Interviewer: A leucine one place from the end of the target's chain marks this site, where the two ends of the sequence meet beside helices. The target is a response regulator transcription factor from Bacteroidota, possibly a single domain of it, and the binder is an antibody Fv.

Target: MSPEVLFSNREMEVLSLIAKGYRTYEMAEKLFISGKTIETHRKNLIHKSQVKNTAELIAFAHERGLL

Starting binder: VH: QVQLQESGPGLVKPSETLSLTCTVSGGSISLPIYRLGWIRQPPGKGLEWIGSISSSGSTYYNPSLKSRVTISVDTSKNQFSLKMNSMTAADTAVYYCARGQQLVSITSPKPHATLFGYWGQGTLVTVSS VL: QSALTQPPSVSGAPGQRVAISCTGSSANIGDDPTIHWYQQLPRTAPKLLIYGKNNRPSGVPDRFSGSQSGTSASLVITGLQPEDEADYFCQSRIEDEPVEVFGTGTKVTVL

The two are predicted to dock like this:
């Protein structure tokens, strides 16, 4: 597995909104996509970062200067 | 899809200032992961990185050009710009804007080379002497 | 002087394998640098071809691959095609500086 990963444009948008504390329905409204699609992006972020959950994802993102 | 377009004058007189703008459509420039770059290529020669700017306004410049380069960003217009003072014939080149992003490392927060995934078409700037 | 050196040109017949080297030093780009590759077709903008050691973006044929040993990297094109005739540039970052550097460039000629 490569230690380098590339987040998609949509994944970075979702990450930014999660960090600002928006709930799934708010993010769906802001990005004009479904809540199911938001949750898919969240799962992809967590998987790509090899973290356990959203809280760890946010900590990971802060450490890398993504937020 | 993300598109970048350079705009500005194609002819600059010696000693004057080049001013170019890159307009981005189909995507944002505001995320912290982005590095918005200017790269030039003299005719028949290689690529030279001029500098980059983050969405927060932090600037990074090629040390050989730093004294005469200013890069700025206007997120409200989805644009970023290049000014280069004291132009000479040696500055004749195709100028590209590019949207780069930081590559993410799972194992370390160490920064990597910027990944320039999206480029404009380039604009030729001739410095007439 | 660029911190990343490439041969000025390489050539091959259709179907052959060509390799393009990109040589740096740990003093300039560190011990385990990230090296990207770009393809520039005639009169067009560069296009990202390989990022990191060997990651292909969507749309890049699998006949393009990268490898790296220390501060030296190679771009390999197998099954060379006429449309691969282009200039190829590597790129890295100066160690401990937010300074990007492109390699000197290699022209690939398809015979």
């Amino acid at each position: 597995m490569s230690p380098e990963v590339l987040f998609s444009n949509r994944e970075m948008e979702v990450l930014s909104l999660i960090a600002k504390g928006y709930r799934t329905y708010e993010m769906a409204e802001k990005l004009f996509i479904s809540g199911k699609t938001i949750e898919t992006h969240r799962k992809n972020l967590i998987h790509k970062s090899q973290v356990k959950n959203t809280a760890e994802l946010i900590a990971f993102a802060h450490e890398r200067g993504l937020l | 899809q993300v598109q970048l377009q350079e705009s500005g004058p194609g002819l600059v007189k010696p000693s004057e200032t080049l001013s170019l703008t890159c307009t981005v459509s189909g995507g944002s420039i505001s995320l912290p992961i982005y590095r918005l770059g200017w790269i030039r290529q003299p005719p028949g020669k290689g690529l030279e990185w001029i500098g980059s700017i983050s969405s927060s306004g932090s600037t990074y410049y090629n040390p050989s050009l730093k004294s005469r380069v200013t890069i700025s960003v206007d997120t409200s217009k989805n644009q970023f710009s290049l000014k280069m003072n004291s132009m000479t014939a040696a500055d004749t080149a195709v100028y590209y804007c590019a949207r780069g992003q930081q590559l993410v490392s799972i194992t370390s927060p160490k920064p990597h080379a910027t990944l320039f995934g999206y480029w404009g078409q380039g604009t030729l700037v001739t410095v007439s002497s | 002087q660029s911190a990343l050196t490439q041969p000025p040109s390489v050539s091959g017949a259709p179907g052959q394998r060509v390799a393009i080297s990109c040589t740096g030093s740990s003093a300039n780009i560190g011990d385990d640098p990230t090296i990207h590759w770009y393809q520039q077709l005639p009169r067009t903008a560069p296009k990202l071809l390989i990022y990191g050691k060997n990651n292909r973006p969507s749309g890049v044929p699998d006949r393009f691959s990268g490898s790296q040993s220390g501060t030296s990297a190679s771009l390999v094109i197998t099954g060379l095609q006429p449309e691969d005739e282009a200039d190829y540039f590597c790129q890295s970052r100066i160690e401990d500086e937010p300074v990007e550097v492109f390699g000197t460039g290699t022209k690939v000629t398809v015979l």

How should we read the answers?

Designer: Every structure and verdict here is computed, and no affinity is measured. Numbering runs sequentially along each chain, without an antibody scheme. Initially, heavy CDR-H1 lies against the target's Met12, Glu13, Leu66 and Leu67, while CDR-H3 follows target residues 3 to 7.

Interviewer: With heavy Pro32→Asn/light Asn55→Arg, is the complex more or less stable?

Designer: More stable, by prediction. Light Asn55 only grazes the target's Ser2, whereas the longer arginine hydrogen-bonds to it and to the Glu4 backbone. Heavy position 32 largely gives up its contact with target Leu66 and Leu67. This candidate cannot separate the two effects, but it becomes the running best.

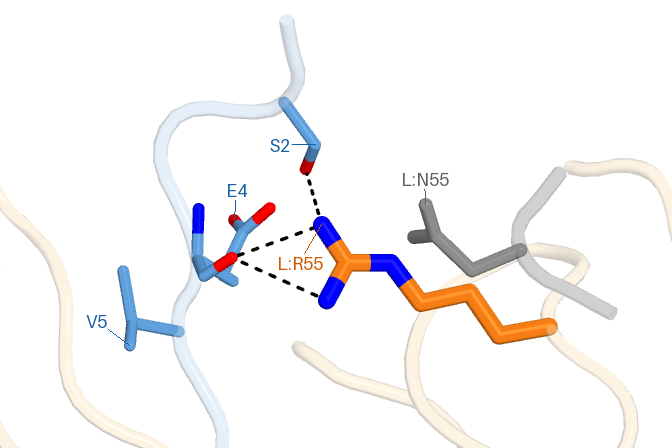
Light Asn55→Arg near target Ser2, Glu4 and Val5, with the old side chain gray, the new one orange and target residues blue. The close-ups each come from a single predicted structure, whose polar contacts are dashed; the description keeps to bonds found in a majority of the models.

Interviewer: Does heavy Leu31→Asp disrupt association?

Designer: Yes, disruption is predicted. The leucine rests against the target's Glu13, and the aspartate candidate has no reliable placement. Repulsion between neighbouring carboxylates is a plausible cause.

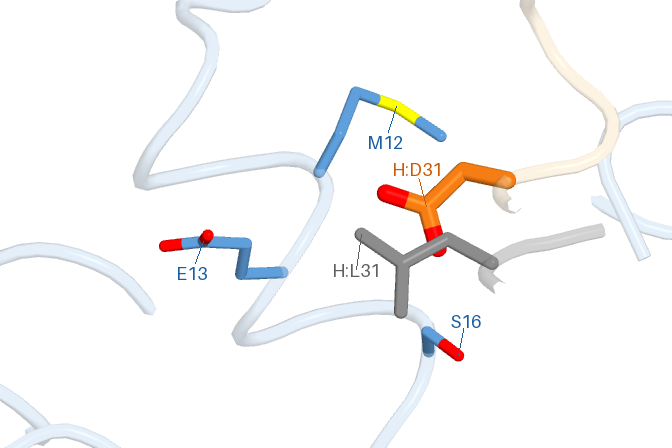
Heavy Leu31→Asp beside target Met12, Glu13 and Ser16.

Interviewer: Suppose I claim heavy Pro109→Arg/light Arg55→Glu beats the running best. Do you agree?

Designer: I disagree; it is expected to bind worse. Heavy Pro109 only brushes target Glu63 and Arg64, while light Arg55 supplies hydrogen bonds. Glutamate there could repel the target's Glu4, but the new arrangement is uncertain and either swap could be responsible.

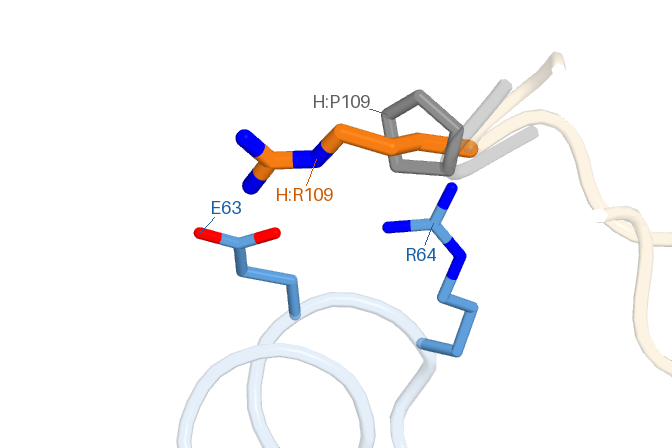
Heavy Pro109→Arg near target Glu63 and Arg64.

Interviewer: How does heavy Ile106→Met/heavy Lys110→Arg/light Arg55→Asn alter recognition?

Designer: Predicted recognition worsens sharply, with no trustworthy structure to inspect. Heavy Ile106 normally nestles among target Pro3, Val5 and Gln50, and Lys110 makes no lasting contact. Changing positions 106 and light 55 together may unsettle two holds on the target's N-terminal stretch.

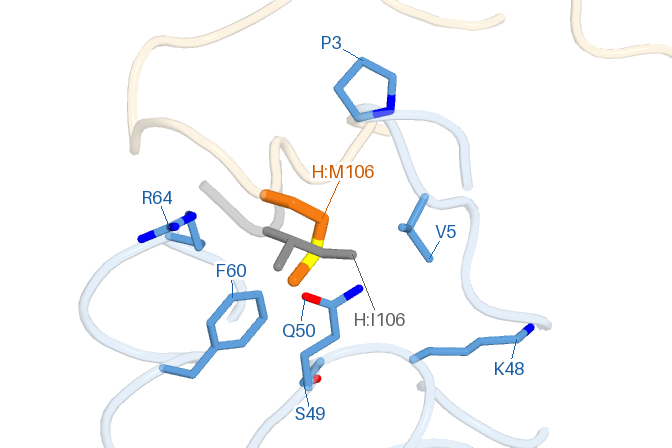
Heavy Ile106→Met among target Pro3, Val5, Gln50 and their neighbours.

Interviewer: Take heavy Ile106→Met alone. Is binding increased, decreased or unchanged?

Designer: Decreased in the prediction, though less severely. Besides its side-chain contacts, isoleucine bonds through its backbone to target Pro3 and Arg64. Flexible methionine may hold the loop less firmly here, but its position is unresolved.

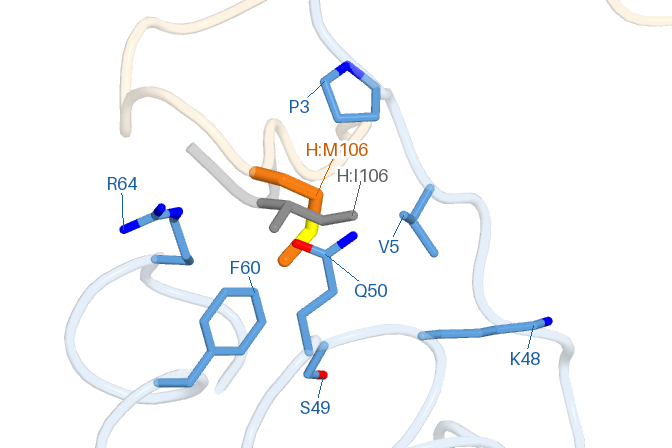
Heavy Ile106→Met near target Pro3, Val5, Phe60 and Arg64.

Interviewer: How would light Arg55→Asn alone change the interaction?

Designer: It is predicted to weaken it. The hydrogen bonds to target Ser2 and Glu4 give way to a glancing touch on Ser2, and heavy Val104 loses target Arg64. In this background, arginine's reach appears useful.

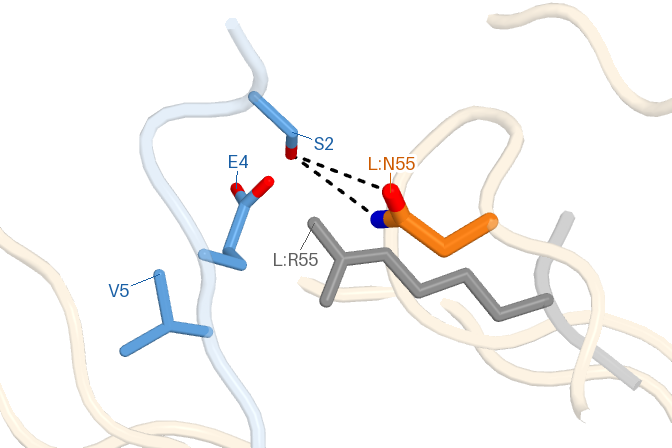
Light Arg55→Asn beside target Ser2, Glu4 and Val5.

Interviewer: Does heavy Val104→Tyr make the complex more or less stable?

Designer: Less stable, as modelled. Valine pairs its backbone with target Val5 and tucks against Phe60, Arg64 and Leu66. Tyrosine yields no dependable structure; its ring is probably too bulky for that space.

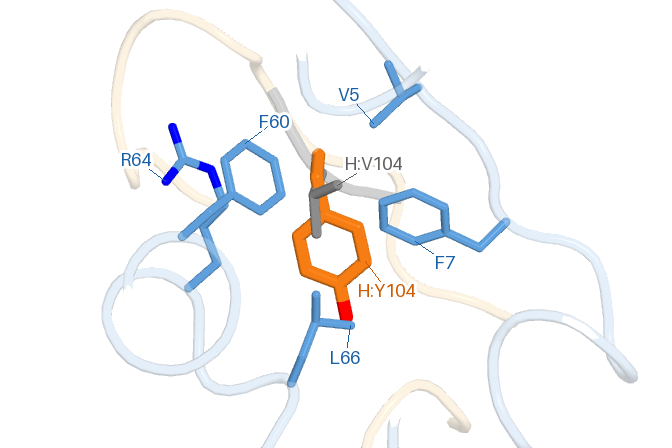
Heavy Val104→Tyr among target Val5, Phe7, Phe60, Arg64 and Leu66.

Interviewer: Is association disrupted by heavy Ile33→Gly?

Designer: No, the prediction has it promoted. Isoleucine leans on target Met12 and Leu66, whereas glycine forms a backbone-to-backbone hydrogen bond with Leu66. Heavy Asn32 and Tyr34 also gain bonds to target Ser16 and Asn9, respectively. Removing the side chain seems to let the loop settle closer, and the running best takes the glycine.

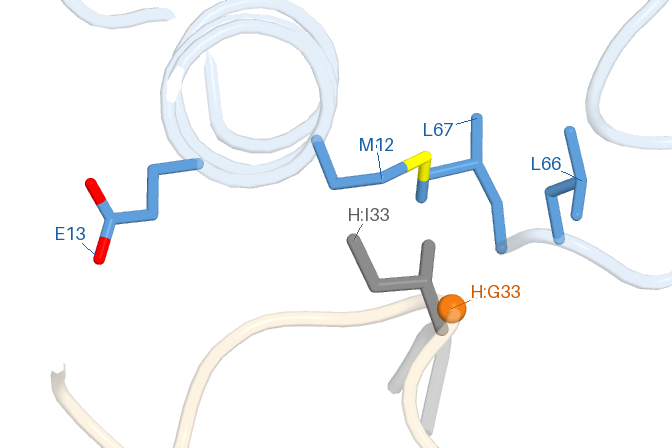
Heavy Ile33→Gly near target Met12, Glu13, Leu66 and Leu67.

Interviewer: With that glycine present, I claim heavy Ile106→Met is the better binder. Agree?

Designer: No, predicted binding is worse. Methionine retains isoleucine's contacts and adds target Ser49 and Phe60, while heavy Tyr34 loses its bond to the target's Asn9 backbone. The contacts don't clearly explain the decline, and touching more residues is no guarantee of improvement.

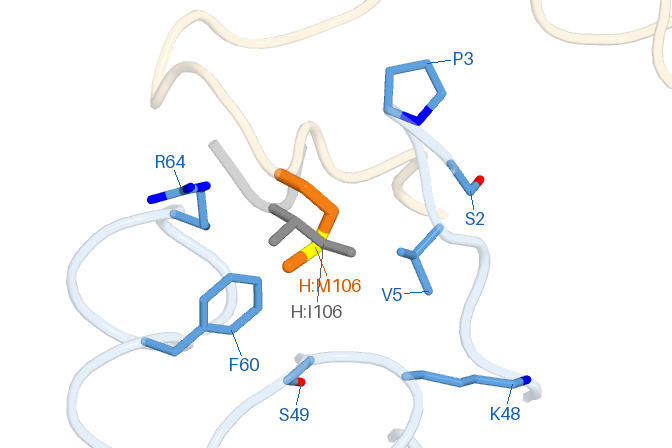
Heavy Ile106→Met near target Pro3, Val5, Ser49 and Phe60.

Interviewer: What does heavy Leu31→Val/heavy Lys110→Arg do to recognition?

Designer: Predicted recognition improves, and both swaps carry forward. Leucine touches target Glu13 and Ser16; the shorter valine touches Met12 and Glu13. Heavy Asn32, Arg35 and Gln101 gain contacts with target Ser16, Gly65 and Met12, respectively, although heavy Tyr34 loses its bond to the Asn9 backbone. Position 110 stays free of steady contact, so valine is the likelier cause, but it isn't isolated.

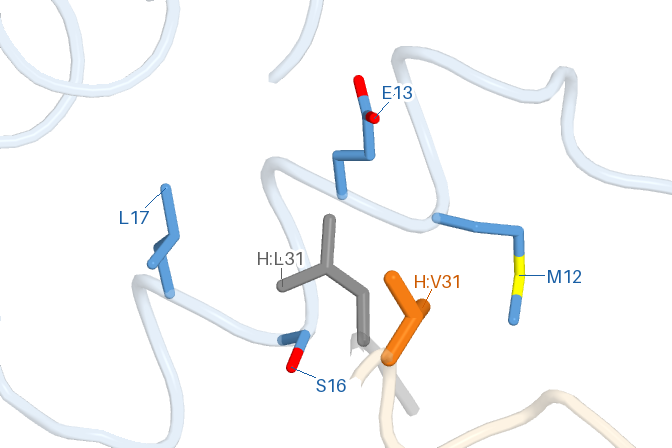
Heavy Leu31→Val beside target Met12, Glu13, Ser16 and Leu17.

Interviewer: How do you classify the effect of heavy Leu103→Val?

Designer: Expected binding is about unchanged. Valine keeps the contact with target Glu4 and drops the one with Leu6, which apparently matters little. The running best keeps its leucine.

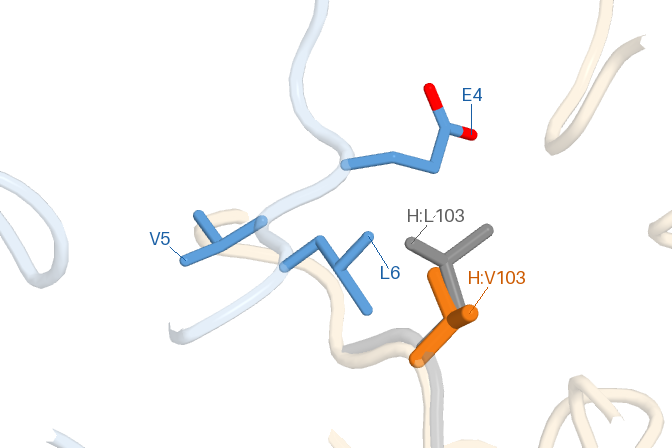
Heavy Leu103→Val near target Glu4, Val5 and Leu6.

Interviewer: How would heavy Ser30→Asp/heavy Asn32→Arg/heavy Ile106→Met change the interaction?

Designer: They are predicted to strengthen it, giving a new running best. Serine hardly reaches target Lys20, but aspartate forms a salt bridge and a backbone hydrogen bond with it. Heavy Arg32 loses asparagine's side-chain bond to target Ser16, keeps the backbone one, and lies along Lys20 and Leu67. Heavy Met106 adds target Ser49 and Phe60 but releases Arg64. Since methionine alone fares worse in earlier backgrounds, I suspect the CDR-H1 swaps, though none is isolated.

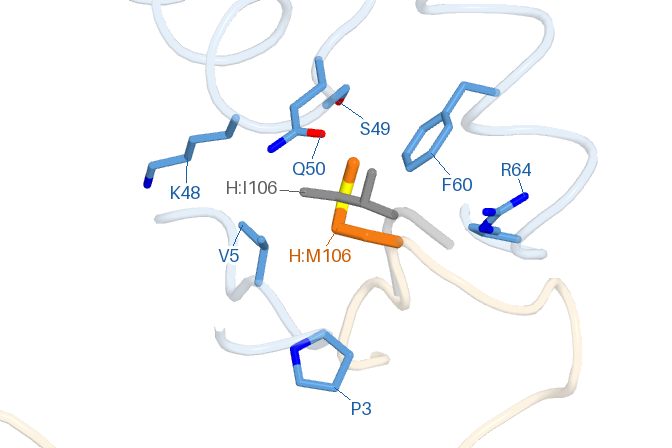
Heavy Ile106→Met near target Ser49, Gln50, Phe60 and Arg64.

Interviewer: If light Arg55→Asn goes into this design, is the complex more or less stable?

Designer: More stable in the calculation, so the running best adopts it. Arginine's bonds to target Ser2 and the Glu4 backbone are replaced by an asparagine bond to Glu4, and the backbone of light Lys53 now bonds to Glu4 too. Heavy Met106 loses target Val5. The same swap hurts earlier, so the altered heavy chain may be positioning the target's N-terminus differently.

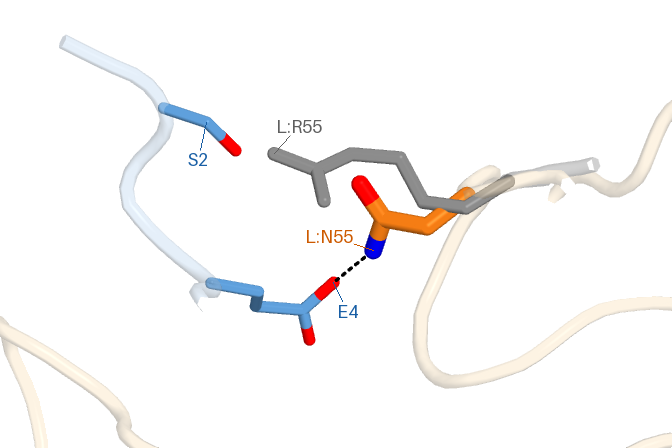
Light Arg55→Asn beside target Ser2 and Glu4.

Interviewer: Does heavy Gln102→His/heavy Gly117→Glu disrupt association?

Designer: Yes, severely, according to the prediction. Heavy Gln102 sits against target Gly65, and Gly117 has no stable contact. A ring at 102 might crowd the target, or a charged side chain at 117 might distort CDR-H3. Without a credible structure, I can't choose between them.

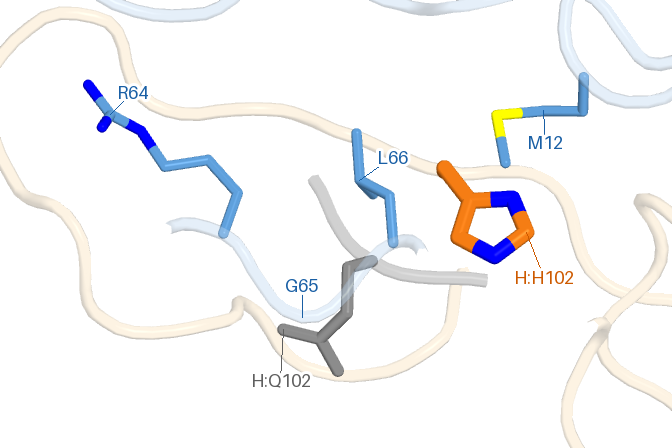
Heavy Gln102→His near target Met12, Arg64, Gly65 and Leu66.

Interviewer: My claim is that heavy Leu115→Val binds better than the running best. Agree or disagree?

Designer: Disagree; the two are predicted to be about equal. Either hydrophobic side chain meets target Leu6, and an added bond from light Asn55 to target Ser2 brings no clear benefit. Leucine stays.

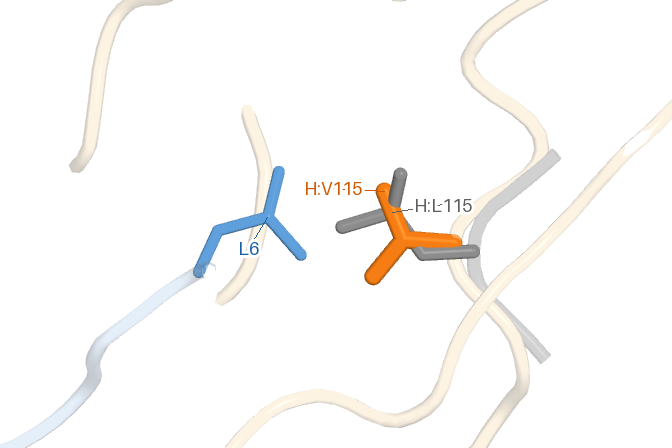
Heavy Leu115→Val beside target Leu6.

Interviewer: How does heavy Tyr60→Ser/heavy Leu115→Val affect recognition?

Designer: Modelled recognition is essentially unchanged. Heavy position 60, in CDR-H2, has no consistent target contact with either residue, and valine again preserves the contact with target Leu6. Neither swap is kept.

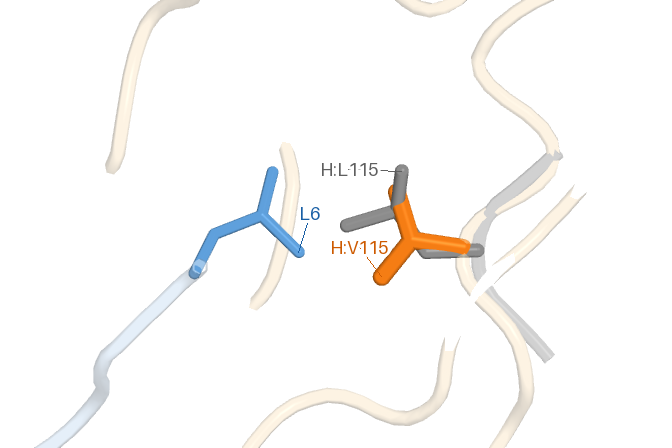
Heavy Leu115→Val against target Leu6.

Interviewer: Which design comes out best overall?

Designer: The one carrying heavy Ser30→Asp/Leu31→Val/Pro32→Arg/Ile33→Gly/Ile106→Met/Lys110→Arg, with the light chain back at its starting sequence. It is predicted to bind far better than the start, with a confidently modelled interface.

Its sequence: VH: QVQLQESGPGLVKPSETLSLTCTVSGGSIDVRGYRLGWIRQPPGKGLEWIGSISSSGSTYYNPSLKSRVTISVDTSKNQFSLKMNSMTAADTAVYYCARGQQLVSMTSPRPHATLFGYWGQGTLVTVSS VL: QSALTQPPSVSGAPGQRVAISCTGSSANIGDDPTIHWYQQLPRTAPKLLIYGKNNRPSGVPDRFSGSQSGTSASLVITGLQPEDEADYFCQSRIEDEPVEVFGTGTKVTVL

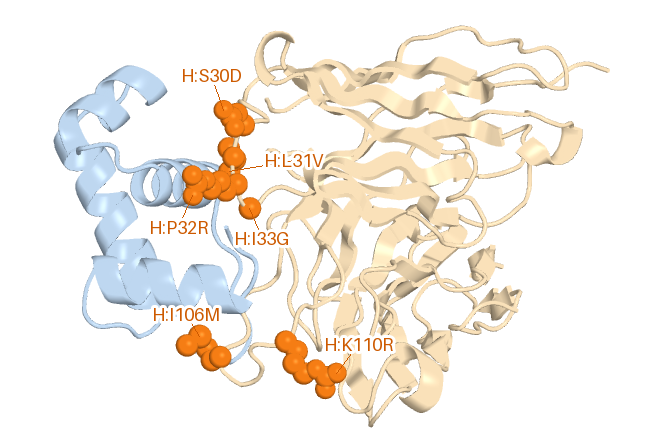
The whole final complex, with the target pale blue, the binder pale orange and side chains that differ from the start as orange spheres.

Interviewer: So what does this target want from a binder?

Designer: The predictions favor a CDR-H1 that fits closely, with glycine at heavy 33 and its backbone bonded to target Leu66. Around it, the best design has a small hydrophobic residue at heavy 31 against target Met12 and Glu13, an acid at 30 paired with Lys20, and a long side chain at 32 along Lys20 and Leu67, though these arrive in combinations.

In CDR-H3, they favor compact valine at heavy 104, paired with the target's Val5 backbone and enclosed by Phe7, Phe60 and Leu66. Heavy 106 is hydrophobic, with isoleucine preferred in the direct comparisons, while 103 and 115 accept leucine or valine. Heavy Arg99 and Tyr118 hydrogen-bond to target Asn9, but neither is varied. Light 55 suits a hydrogen-bond donor near target Glu4, its best length depending on the rest of the design.

The predictions discourage an acid at heavy 31, a bulky ring at heavy 104, and the pairs heavy Pro109→Arg/light Arg55→Glu and heavy Gln102→His/Gly117→Glu.